# Shaping a nanobody against ketosteroid isomerase

The target is ketosteroid isomerase from Algimonas, possibly a single domain of the protein.

Target sequence: MGDARFESYLVKTGTAIANHCRAGTEREGINTLYHADCFSVEAHDGPNGRESKGIDAMNGKHDWWESAFEEHKVVTKGPFFHAPNMFTLTFDMDVTERESGQRMQMSEVGLYTVDTDGKVIREQFFYAPTEA

Starting nanobody: QVQLVESGGGLVQAGGSLRLSCAASGFIFSRYIYHWYRQAPGKEREWVAAIFNPGNTKHYADSVKGRFTISRDNAKNTVYLQMNSLKPEDTAVYYCNVKTGSGGGGGQGYWGQGTQVTVSA

In silico complex, binder last:
Amino acid sequence: MGDARFESYLVKTGTAIANHCRAGTEREGINTLYHADCFSVEAHDGPNGRESKGIDAMNGKHDWWESAFEEHKVVTKGPFFHAPNMFTLTFDMDVTERESGQRMQMSEVGLYTVDTDGKVIREQFFYAPTEA
Amino acid sequence: QVQLVESGGGLVQAGGSLRLSCAASGFIFSRYIYHWYRQAPGKEREWVAAIFNPGNTKHYADSVKGRFTISRDNAKNTVYLQMNSLKPEDTAVYYCNVKTGSGGGGGQGYWGQGTQVTVSA
């Protein structure tokens, strides 16, 4: 059921992206629901900034993640809609870092911006500190 | 800016010791897994050791267990690799690495520029 307080393109895309995350089909979501000029913002600045641009970059992030971590469980909550054109998802994950064998729990929030054609044009991630 | 700067490398005779440092800046130091990797001339980069907080859990490659110790100092935002009983086959450029982000769609690894360790027979 959609939320009548929000534009239909936002509700449709937010619901579809959340479903892809639950199903482990994030690449299908990226390849079909992201704008070609989309960009991703990490929680921390790196030596070359924290932004990545384009579909290939988004898929590359997932390729890297899968090579570095084994996912045991991912709980996706949302979508949580925000006016005028944004939604958030939360991710709680149980993973093992492949190189070390270290098992760990991670939490992340993703903030997504959707254009009027129903394409994700921006994603931004926020990570909970483990010692807070 | 996330920055990792290694130091402490040098020339040492077999059986000797060195302590490497990796100074980190530009993020919350204690959240992430830190790694040491090394790359010998003509070989692929190989994983050496890791340290994870919380819990201060440590992991080592079999080739260095018992000789190398990874540690950290939160006040200095620094990870160390104490290398004892060094062998010529430990000769390599040693790199510090941290992985950030998570599986929601974010994440990447950051590397330092490396520090040379040379162990003479």

Numbering runs sequentially along each chain. All structures and outcomes here are computed, not measured, and real binding may differ.

The starting binder sets CDR1, CDR2 and nearby framework residues against the target's Glu97 to Met104 stretch. CDR1 also reaches target His44 and Tyr127, while the glycine-rich CDR3 lies among acidic, aromatic and methionine side chains. Each variant is compared with the baseline, the best design so far.

## CDR1 and CDR2 near the target's Gln102

What does R31K/F52V/T57V do?

Prediction: It is expected to hurt, and the model cannot place the binder reliably. Arg31 in CDR1 had rested on target Tyr127, while CDR2's Phe52 and Thr57 met target Gln102. Valine may be too small to replace Phe52, which also covered target Met104.

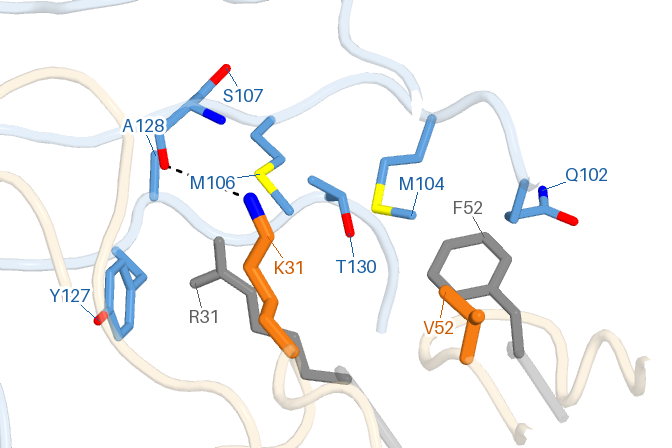
R31K and F52V near target Gln102, Met104 and Tyr127, with old side chains gray, new ones orange and target residues blue. Throughout, dashed lines are the polar contacts of just the one model drawn; the description keeps to bonds found in a majority of the models.

## CDR3 among the acids and aromatics

How does K99I/G103R fare?

Prediction: The modelled interaction gets stronger, making this the baseline. Ile99 gives up lysine's salt bridge to target Glu97 but still packs against Trp64 and Phe69. Where Gly103 made little contact, arginine forms salt bridges with target Glu26 and Glu71, lies along Trp65 and Met93, and hydrogen-bonds through its backbone to Glu108. A long, positive side chain plausibly suits this partly greasy, partly acidic site.

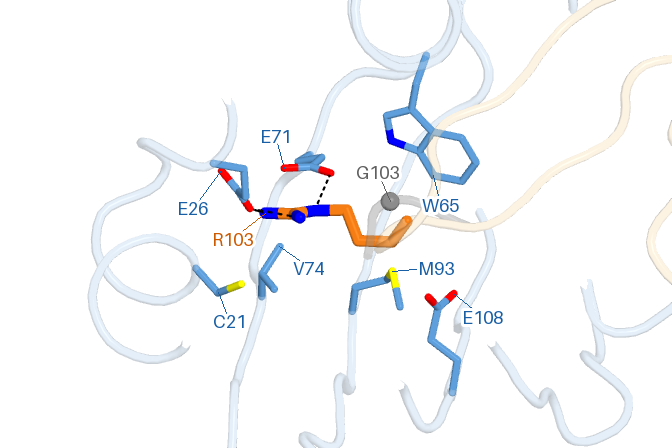
G103R with target Glu26, Trp65, Glu71 and Met93.

What happens with A50S/G106Q?

Prediction: Binding is expected to be far weaker, with no trustworthy pose. CDR2's Ala50 only grazed target Ser100, and CDR3's Gly106 brushed target Lys61 and Trp65, so lost contacts explain little.

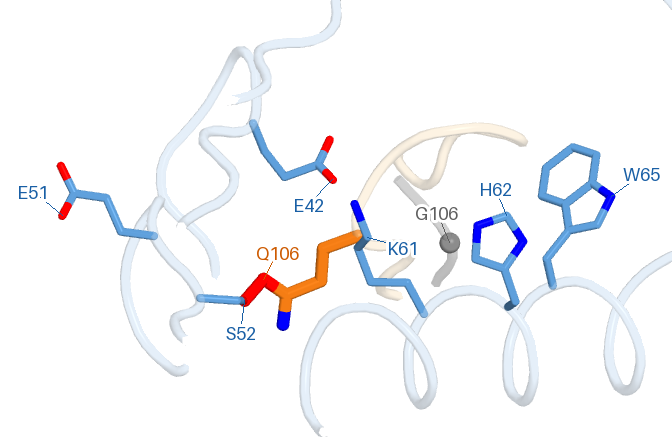
G106Q near target Glu42, Lys61 and Trp65.

And S102F/G107K?

Prediction: It scores below the baseline. Phe102 packs against target Trp65 and Met106 but lacks serine's hydrogen bond to Glu42. Lys107 touches target Glu42 in place of glycine's backbone bond to Lys61. The binder shifts, and its Arg31 loses a salt bridge to target Glu108. The added packing apparently does not repay these losses.

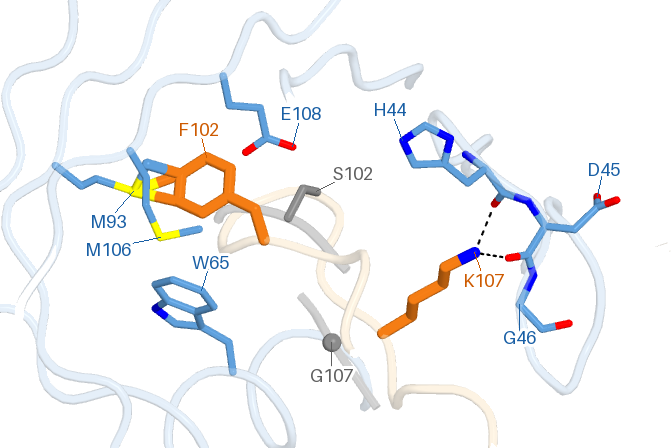
S102F and G107K with target His44, Trp65 and Met106.

What is the effect of F27A/P54T/G104S?

Prediction: It is expected to hurt badly, leaving the docking uncertain. Phe27 in CDR1 and Pro54 in CDR2 hardly met the target, but Gly104's backbone bonded to target His62 and Glu108. A side chain there may disturb that fit.

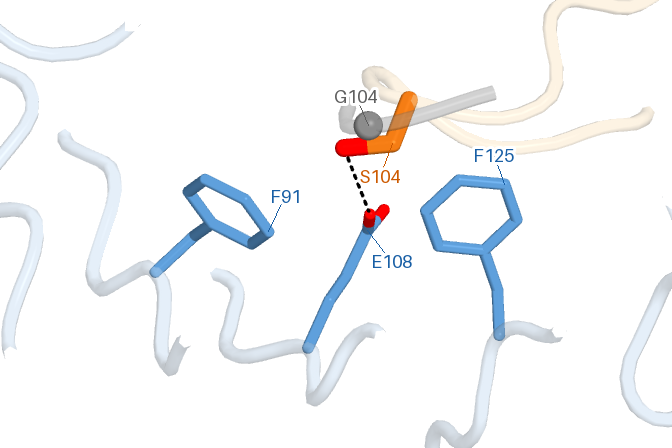
G104S beside target Phe91, Glu108 and Phe125.

How does S102Y/G107M compare?

Prediction: It scores far below the baseline and yields no dependable complex. Ser102 and Gly107 had hydrogen-bonded to target Glu42 and Lys61. Both variants with a ring at 102 lose, hinting at crowding, though both also change 107.

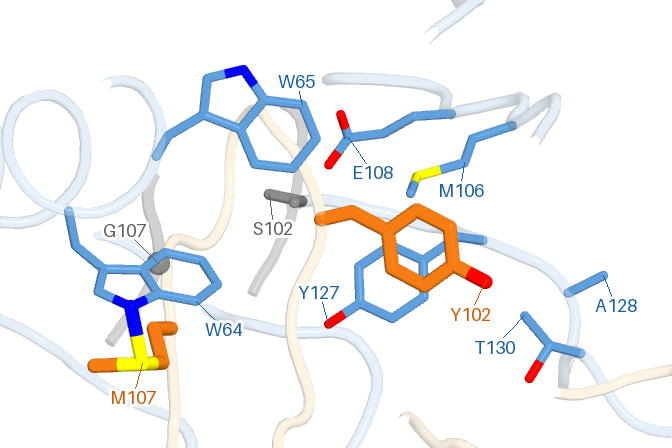
S102Y and G107M near target Trp64, Trp65 and Tyr127.

What about G101V/G107P?

Prediction: It is predicted to improve binding and becomes the baseline. Val101 reaches target Phe69, Met104 and Met106, a hydrophobic patch that glycine left uncovered. Pro107 trades a backbone bond for packing on target Lys61 and Trp64, and may stiffen the loop. The pose shifts, and the binder's Ser102 now hydrogen-bonds to target Glu108 instead of Glu42.

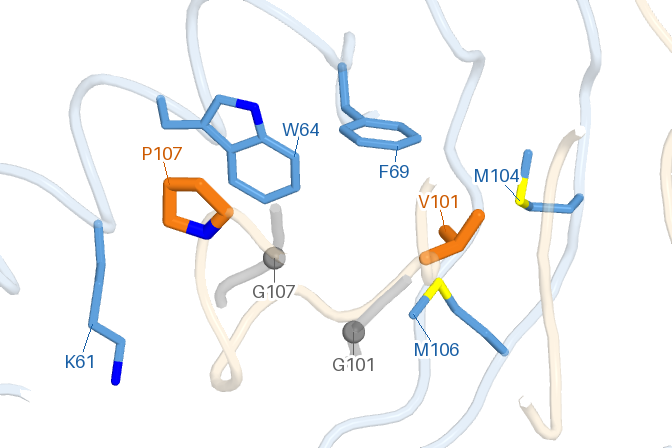
G101V and G107P, with the designs superimposed, beside target Lys61, Trp64, Phe69 and Met106.

Where does A50V/G104T land?

Prediction: Far below the baseline, without a credible pose. Ala50 had little contact, whereas Gly104's backbone bonded to target Lys61 and Glu108. Like serine, threonine may not fit this turn, although neither was tested alone.

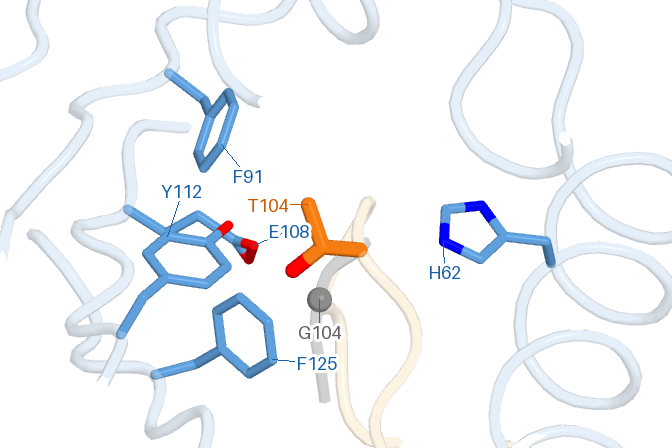
G104T near target His62, Glu108 and Phe125.

## CDR1 and the length of CDR3

What does I33Y/R103Q bring?

Prediction: The modelled interaction gets much weaker, and the binder's position is unresolved. CDR1's Ile33 had packed against target Glu97 and Gln102, where tyrosine may be too bulky. Neutral glutamine at 103 cannot reproduce arginine's salt bridges.

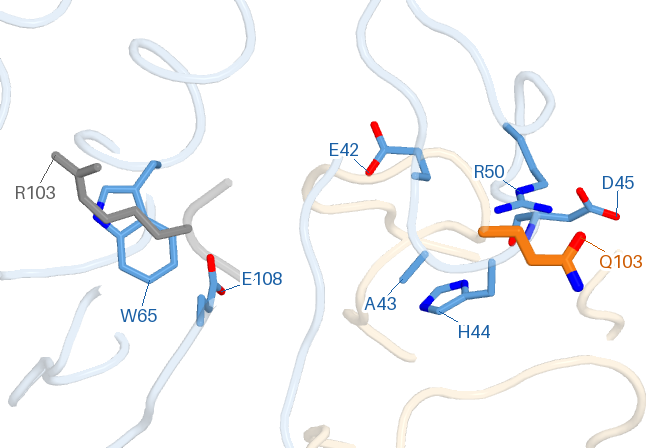
R103Q, with the designs superimposed, near target Glu42, Trp65 and Glu108.

How does Y34M/N56G/T100L do?

Prediction: It is expected to impair binding severely, and no reliable arrangement emerges. Tyr34 in CDR1 and Asn56 in CDR2 had no consistent target contact, and Thr100 only skimmed target His44 and Trp64. The contacts offer no explanation.

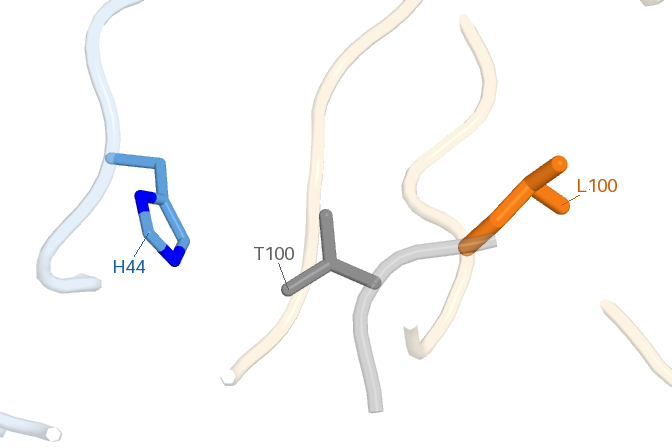
T100L beside target His44.

What comes of I33N/G105H?

Prediction: Predicted binding is far weaker, with the pose in doubt. Asparagine removes Ile33's hydrophobic surface, and histidine adds a ring where Gly105 passed close to target Glu42 and Phe125. Either could be responsible.

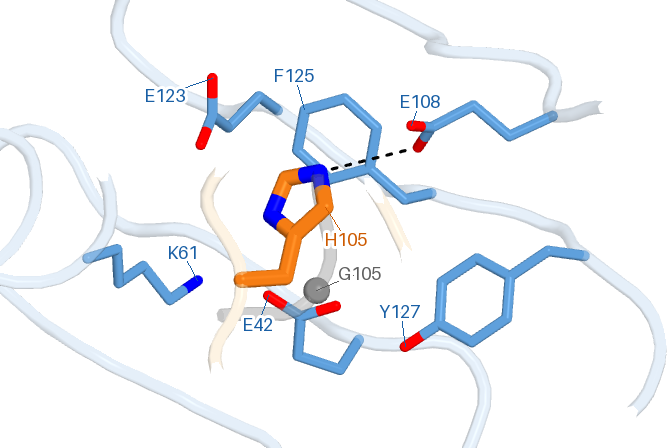
G105H near target Glu42, Phe125 and Tyr127.

And G105A/G106D?

Prediction: It scores about level, and the baseline stays. Ala105 meets target Trp64 and Asp106 meets target Pro47, where the glycines made only glancing contact. However, the binder's Gly104 and Gln108 lose hydrogen bonds to target Glu108 and Glu42, perhaps cancelling the gain.

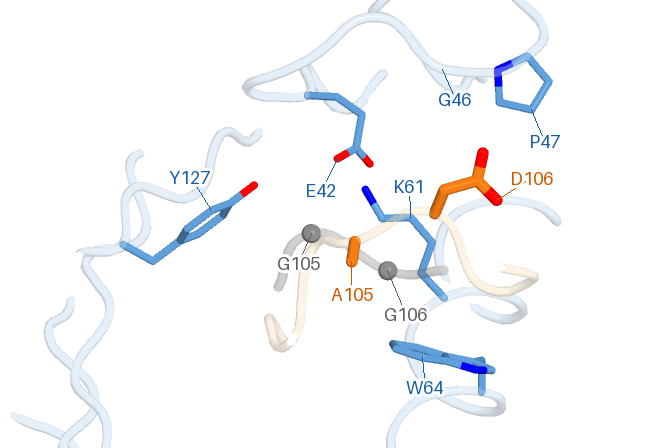
G105A and G106D with target Pro47, Lys61 and Trp64.

## The His44 loop and the CDR2 side

What does F29D/T57S/T100L change?

Prediction: It is expected to help and is carried forward. Leu100 packs on target His44, which threonine scarcely reached. In CDR1, Asp29 gives up phenylalanine's contacts with target His44 and Thr130, while Ser57 loosens its contact with target Gln102. Leucine is a plausible contributor, but it also appeared in a losing variant, so its partners or the different baseline seem to matter.

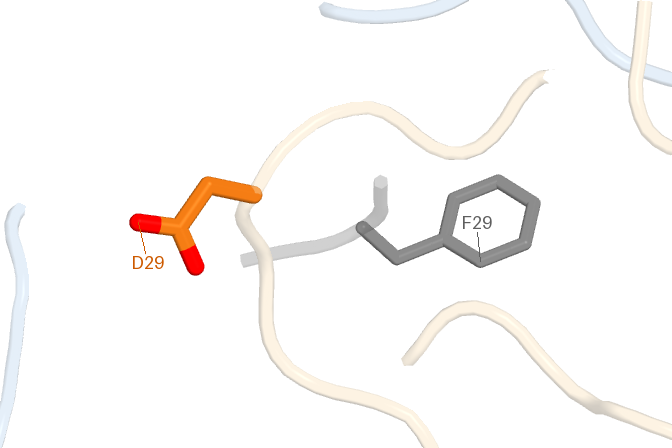
F29D, with the designs superimposed and no target residue near enough to draw.

How does I28K/G55L/R103N fare?

Prediction: The modelled interaction gets weaker. Lys28 loses isoleucine's packing on target His44, and Leu55 in CDR2 adds little. Asn103 keeps target Met93 and the backbone bond to Glu108, but loses Trp65 and both salt bridges. Together with the glutamine variant, this suggests that arginine's charge and reach matter.

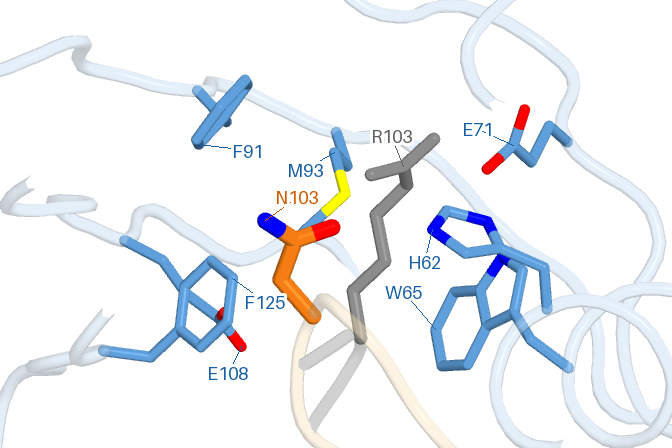
R103N with target Trp65, Glu71, Met93 and Glu108.

What about A50Q/G55R?

Prediction: It is predicted to impair binding. Gln50 gains packing on target Ser100 and Gln102, while Arg55 hardly engages. The binder's His35 loses contact with target Glu99, and its His59 loses a hydrogen bond to target Ser100, so glutamine may crowd its neighbours. Binder Leu100 also moves from target His44 to Tyr127.

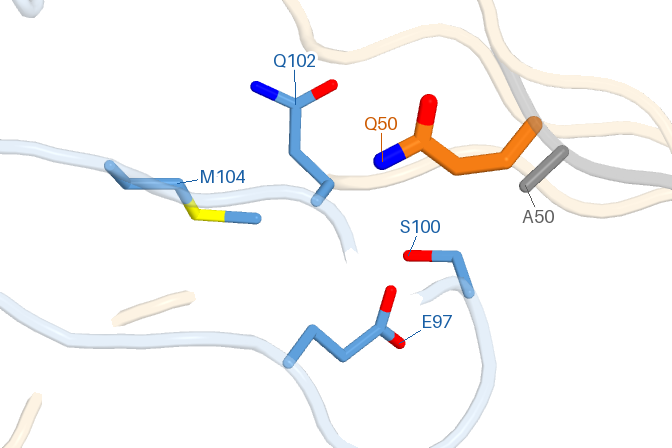
A50Q beside target Glu97, Ser100 and Gln102.

What happens with H59L/L100A?

Prediction: It scores below the baseline. Leu59 still packs on target Ser100 and Gln102 but cannot make histidine's hydrogen bonds to them. Ala100 falls short of target His44. Both losses probably contribute.

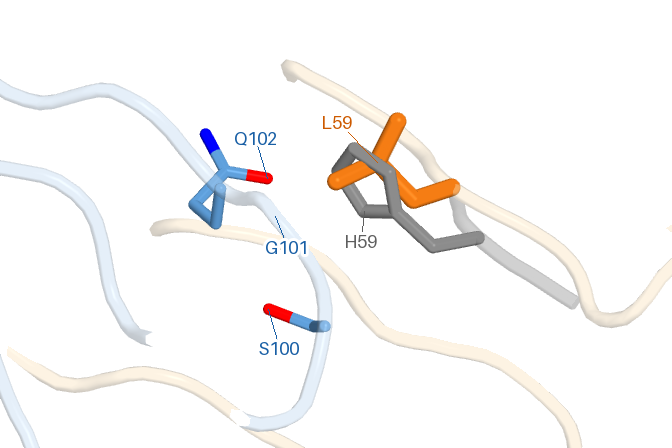
H59L with target Ser100, Gly101 and Gln102.

## What this target wants

The best design carries F29D/T57S/K99I/T100L/G101V/G103R/G107P. It scores far above the start, with a moderately confident predicted interface.

Final nanobody: QVQLVESGGGLVQAGGSLRLSCAASGFIDSRYIYHWYRQAPGKEREWVAAIFNPGNSKHYADSVKGRFTISRDNAKNTVYLQMNSLKPEDTAVYYCNVILVSRGGGPQGYWGQGTQVTVSA

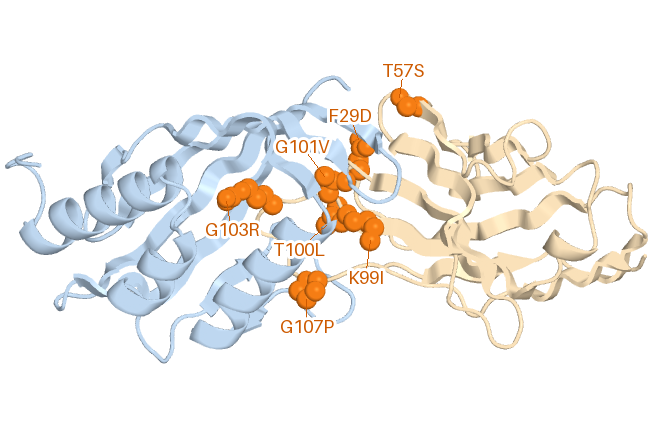
The final complex, with the target pale blue, the binder pale orange and side chains that differ from the start as orange spheres.

The predictions favor a CDR3 with moderately sized hydrophobic side chains: Ile99 on target Trp64, Leu100 on His44, Val101 on Phe69 and the methionines, and Pro107 on Lys61 and Trp64. They favor arginine at 103 to reach target Glu26 and Glu71, with small Ser102 and Gly104 hydrogen-bonding to Glu108.

Along the target's Glu97 to Met104 stretch, they favor keeping the binder's Ile33 and Phe52 for packing, and His35, Tyr37 and His59 for hydrogen bonds.

They argue against rings at 102 or 105, replacing Gly104 or Ile33, enlarging Ala50, and neutralizing Arg103. Every mutation was tested alongside others, so these preferences remain inferences from combinations.